# A nanobody against a bacterial DUF4019 domain

The surface that the nanobody covered on this bacterial DUF4019 domain-containing protein was a sheet of strands, bordered by helices and by a loop rich in proline and glycine. All structures here were predicted, and effects on binding were computed from those models rather than measured.

Target sequence: MKKYYIYWLLIIACGLSACGKPSSSHAEQEKAATDAALAWLALIDKGSYKESWEQSAVPFKNSLTPEKWAEMVKPVRAPLGKVESREVRNRDYMTELPGAPKGEYVIIQFKTQFENKKDAIETVTPMLEDGKWKVSGYFIK

Starting nanobody: QVQLVESGGGLVQAGGSLRLSCAASGFTFDVPYMYWYRQAPGKEREWVAAIFPFVFGTEYADSVKGRFTISRDNAKNTVYLQMNSLKPEDTAVYYCYVIQGGKYWGQGTQVTVSA

Numbering runs sequentially along each chain, not by an antibody scheme. Each round mutated the template, meaning the best design so far.

## 1. Positions 32 and 54

P to R at position 32 in CDR1 and F to V at position 54 in CDR2 were predicted to destabilize the complex severely. The template's P32 had rested on target T123, and its F54 on target M72 and Y138. The variant had no reliable pose. A bulky charge on the sheet or a shortened hydrophobic side chain could each have been responsible.

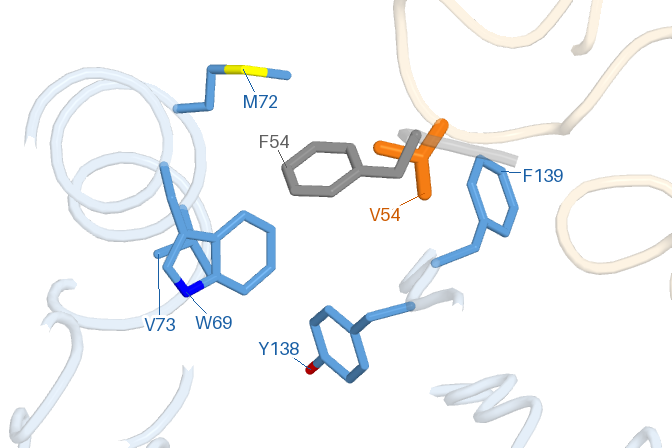
F to V at position 54, laid onto the earlier pose near target W69, M72 and Y138, with the old side chain gray, the new one orange and target residues blue. Dashes in these pictures mark polar contacts in a single prediction; the discussion ignores those that don't recur across predictions.

## 2. Positions 28, 33 and 103

With T to D at position 28, Y to F at position 33 and K to H at position 103, computed binding was essentially unchanged. Binder D28 formed a salt bridge with target R89, where threonine had made no lasting contact. F33 still lay against target L97, I107 and T125 but lost the hydrogen bond to T125, and H103 kept the contact with target M94. Gain and loss may have cancelled, and the template stayed.

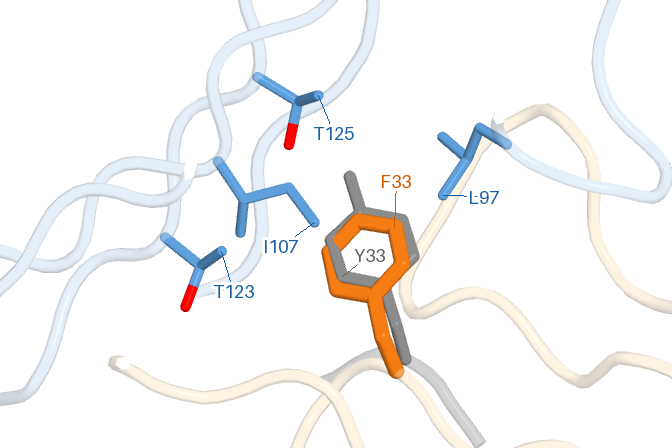
Y to F at position 33, with target L97, I107, T123 and T125.

## 3. Positions 32 and 53

Computed binding went down after P to E at position 32 and P to A at position 53. These binder prolines had touched target T123 and F139, respectively, and the variant could not be placed with confidence. Proline restrains a backbone, so the loops may have loosened, though neither mutation was tested alone.

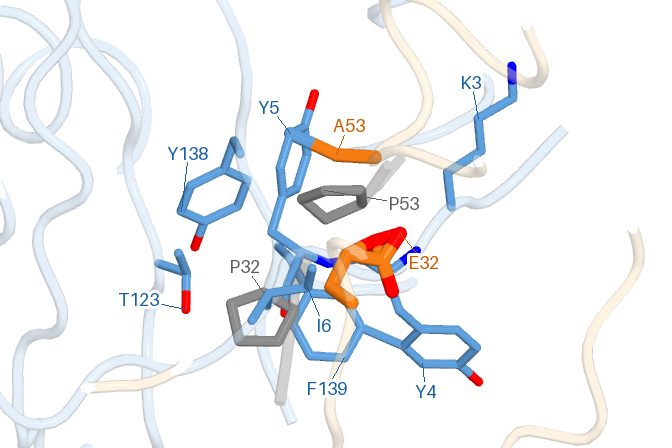
P to E at position 32 and P to A at position 53, with target residues including T123, Y138 and F139.

## 4. Positions 33 and 56

Y to F at position 33, paired with F to L at position 56, was predicted to destabilize the complex. Binder F33 again lacked the hydrogen bond to target T125. In CDR2, F56 had packed against target P59 and P101, whereas L56 only grazed P59 and S63. Binder I99 also lost touch with target D92. These losses, with nothing to offset them, probably added up.

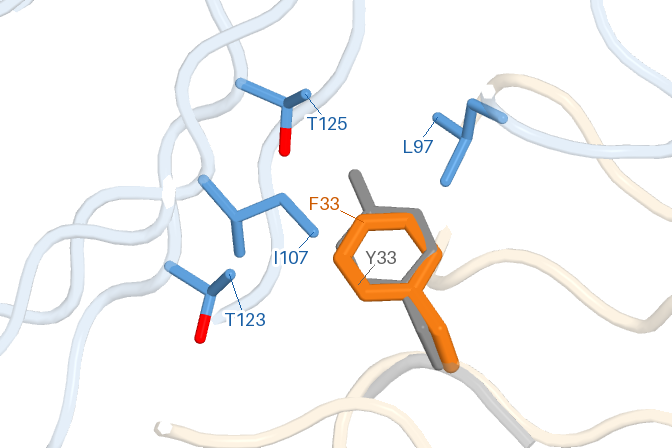
Y to F at position 33, beside target L97, I107, T123 and T125.

## 5. Positions 29, 33 and 54

F to T at position 29, Y to D at position 33 and F to V at position 54 sent computed binding sharply down. No dependable pose remained. Binder F29 had covered target R89, Q109 and I121, while Y33 and F54 had sat on largely hydrophobic patches. Stripping all these rings probably removed too much packing, and aspartate would be costly to bury beside target L97 and I107.

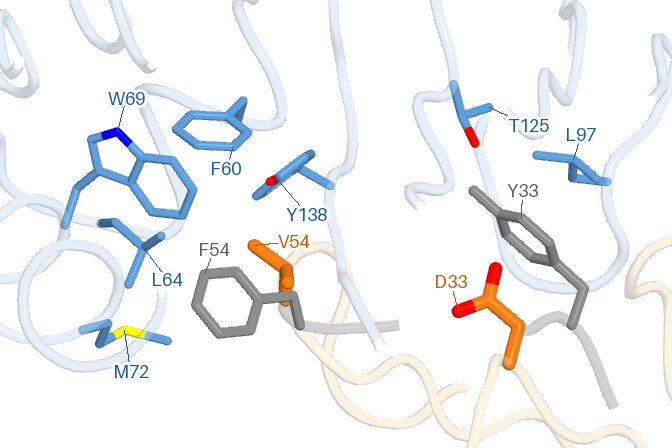
F to V at position 54 and Y to D at position 33, with target residues including M72, L97, T125 and Y138.

## 6. Positions 52 and 56

The predicted stability of the complex held level with F to R at position 52 and F to L at position 56. Binder R52 exchanged packing on target L97 and G99 for hydrogen bonds to the backbone of P98 and G99, while L56 merely brushed L97. Binder Y35 lost its hydrogen bond to P98, and F54 traded packing on target Y138 for a backbone hydrogen bond. The new bonds may have compensated for the losses. The template was retained.

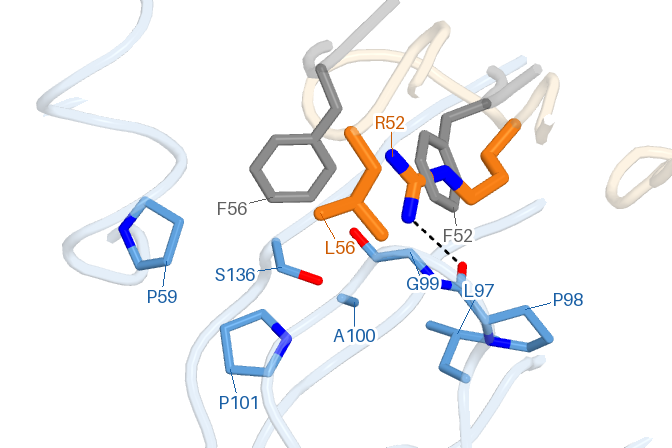
F to R at position 52 and F to L at position 56, with target P59 and the L97 to P101 loop.

## 7. Positions 35 and 99

Y to F at position 35 and I to V at position 99 were predicted to stabilize the complex, and both entered the template. Binder F35 stayed on target P98 without the former backbone hydrogen bond. In CDR3, V99 touched target D92, M94 and I107, as isoleucine had. Binder F54 lost its packing on target Y138. The contacts did not explain the gain.

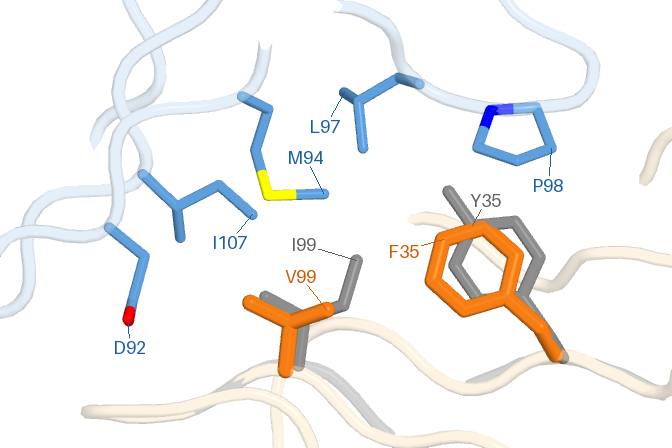
I to V at position 99 and Y to F at position 35, with target D92, M94, P98 and I107.

## 8. Positions 33 and 99

Computed binding fell steeply with Y to N at position 33 and V to H at position 99, leaving no trustworthy pose. Binder Y33 and V99 had together covered target M94, L97 and I107. A short amide and a polar imidazole were probably poor partners for this greasy patch.

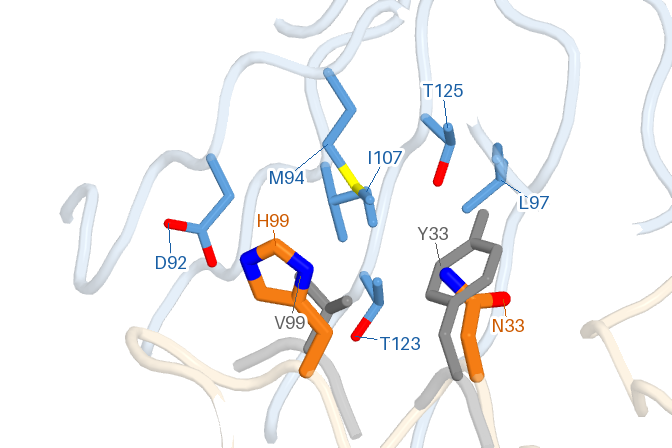
Y to N at position 33 and V to H at position 99, with target residues including M94, L97 and I107.

## 9. Positions 35 and 101

F to Y at position 35 and G to S at position 101 were predicted to destabilize the complex greatly. Binder F35 had lain on target P98, and the G101 backbone had hydrogen-bonded to target D92. The variant's placement was uncertain. Because Y35 had been accommodated in the starting design, suspicion fell more on losing glycine's backbone freedom, though this was not isolated.

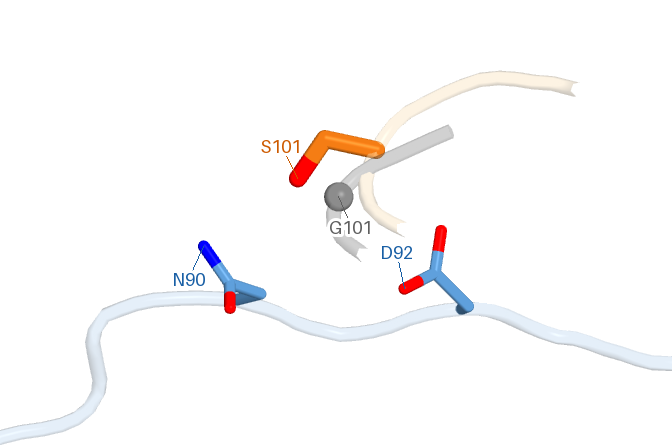
G to S at position 101, laid onto the earlier pose beside target N90 and D92.

## 10. Positions 53 and 59

After P to E at position 53 and E to K at position 59, computed binding went up, and both CDR2 mutations were carried forward. Binder E53 still touched target F139, and K59 still touched target G99. Nearby, binder P32 and F54 gained packing on F139, and F54 returned to target Y138. With no new salt bridge in the model, better seating of the loops seemed a likelier cause than charge pairing.

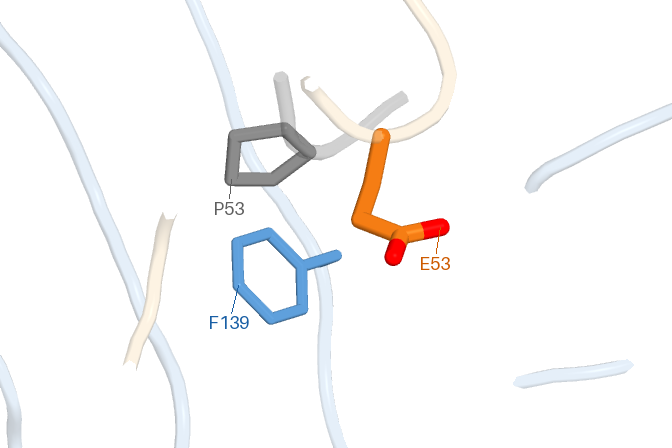
P to E at position 53, next to target F139.

## 11. Positions 29, 30 and 53

F to Y at position 29, D to S at position 30 and E to D at position 53 were together predicted to stabilize the complex, giving a new template. Binder F29 had by then lost steady contact, whereas Y29 packed on target R89 and I121. S30 preserved the backbone hydrogen bond to target Q109 and the contact with K141.

The shorter D53 lay along target G137, Y138 and F139. Binder F54 gained target V76 and a backbone hydrogen bond with Y138, and Y33 reached target T123. Binder P32 left F139 and V55 lost a hydrogen bond to target S63, but a closer overall fit plausibly outweighed this.

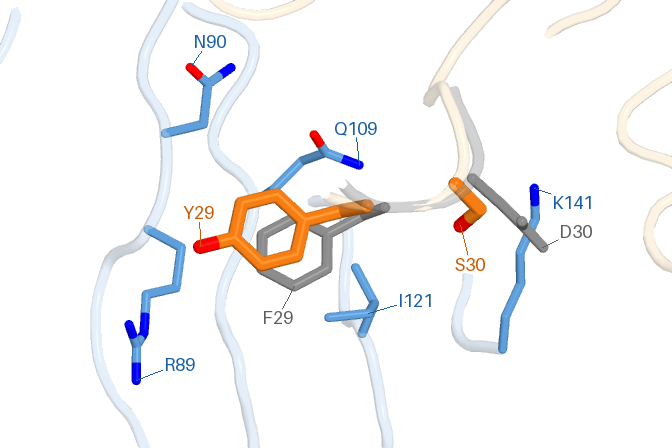
D to S at position 30 and F to Y at position 29, with target residues including R89, Q109, I121 and K141.

## 12. Positions 52, 53 and 102

F to W at position 52, D to Y at position 53 and G to D at position 102 drove computed binding far down. Binder W52 added target A100 and a hydrogen bond to the P98 backbone, but Y53 kept only target F139. Binder D102 lost glycine's backbone hydrogen bond to target D92, possibly through charge repulsion. Binder P32 and Y33 also shed contacts, suggesting that the added bulk displaced CDR1.

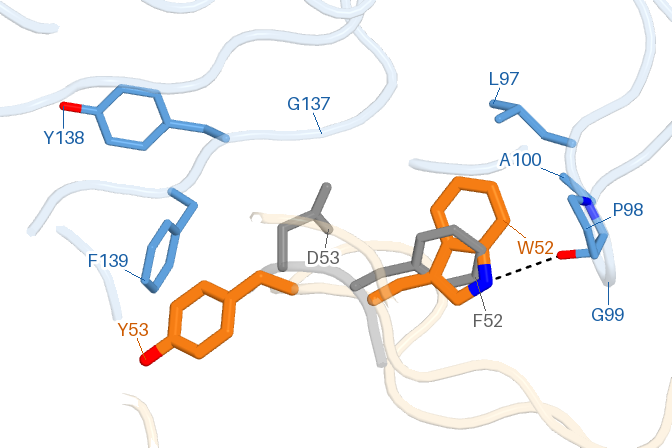
F to W at position 52 and D to Y at position 53, with target L97 to A100 and G137 to F139.

## 13. Positions 35, 53 and 100

A large destabilization was predicted for F to Y at position 35, D to W at position 53 and Q to N at position 100. Binder Y35 remained on target P98, but W53 gave up target G137 and Y138. The shorter N100 lost the hydrogen bond to target Q109. As in round 12, binder P32 left target I107 and Y33 left L97 and T123, hinting that a large ring at 53 wedged the surfaces apart.

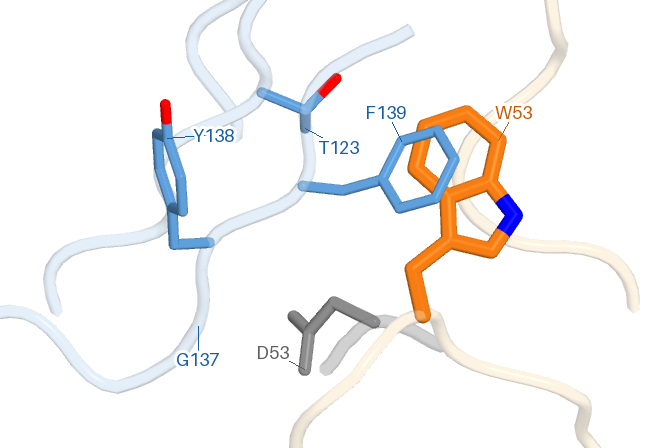
D to W at position 53, with target T123, G137, Y138 and F139.

## 14. Positions 97 and 101

Y to E at position 97 and G to W at position 101 lowered computed binding. Binder Y97 had skimmed target M94, while E97 made no stable contact. W101 leaned on target N90 and kept the backbone hydrogen bond to D92, but lost the one to N90. Binder Y37 and K103 parted from target P98 and M94, respectively, so CDR3 and its surroundings may have shifted.

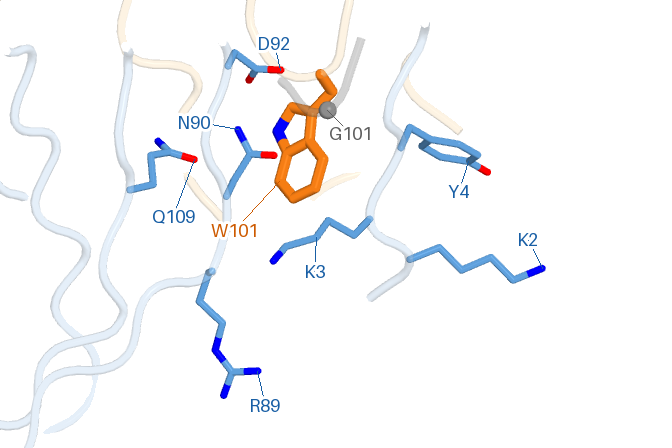
G to W at position 101, with target residues including R89, N90, D92 and Q109.

## 15. Positions 30, 33 and 101

With S to T at position 30, Y to G at position 33 and G to S at position 101, the complex was predicted to be much less stable. Binder T30 added a hydrogen bond to target K141, and S101 still bonded to target N90 and D92. G33, however, lost all of tyrosine's contacts with target L97, I107, T123, T125 and F139. That cavity was the likeliest cause, although serine at 101 had also featured in round 9.

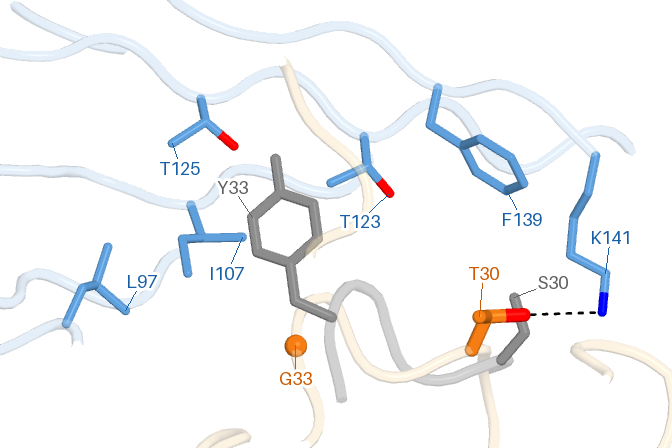
Y to G at position 33 and S to T at position 30, with target residues including L97, I107, T125 and K141.

## 16. Positions 30 and 54

S to T at position 30 and F to L at position 54 left computed binding about where it was, and the template stood. Binder T30 kept the backbone hydrogen bond to target Q109 but not the packing on K141. L54 no longer reached target V76, F139 or I140, yet retained W69, M72, Y138 and the backbone hydrogen bond. Leucine apparently filled enough of the pocket.

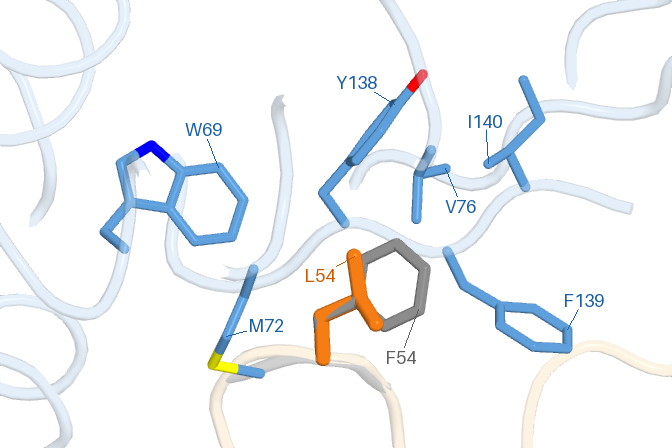
F to L at position 54, with target W69, M72, V76 and Y138 to I140.

## The final design

The best design came from round 11. It differed from the start by Y29, S30, F35, D53, K59 and V99, and had a confidently modelled interface and far better predicted binding.

Final sequence: QVQLVESGGGLVQAGGSLRLSCAASGFTYSVPYMFWYRQAPGKEREWVAAIFDFVFGTKYADSVKGRFTISRDNAKNTVYLQMNSLKPEDTAVYYCYVVQGGKYWGQGTQVTVSA

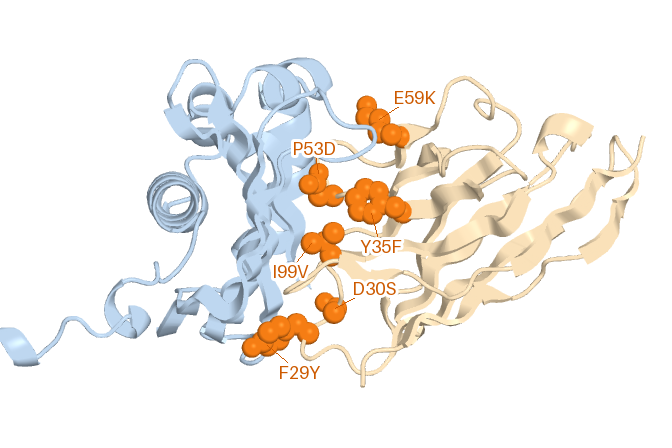
The final complex, with the target pale blue, the binder pale orange and side chains changed from the start as orange spheres.

## What this target wants from a binder

The predictions favored an aromatic ring at binder position 33, preferably tyrosine, covering target L97 and I107 and hydrogen-bonding to T125. At 54 they favored phenylalanine or leucine against target W69, M72 and Y138, with compact aspartate beside it at 53. The best model also placed binder Y29 on target R89 and I121, P32 on the sheet, and F35, F52 and F56 along the target's L97 to P101 loop.

In CDR3 they favored valine at 99 against target M94, glutamine at 100 reaching Q109, and glycines at 101 and 102 for backbone hydrogen bonds at N90 and D92.

Designs fared worse in the predictions when they carried small or polar replacements at 33, valine at 54, large rings at 53, charges at 32, histidine at 99 or substitutions of those glycines. Every mutation came with others, so these preferences remain inferences.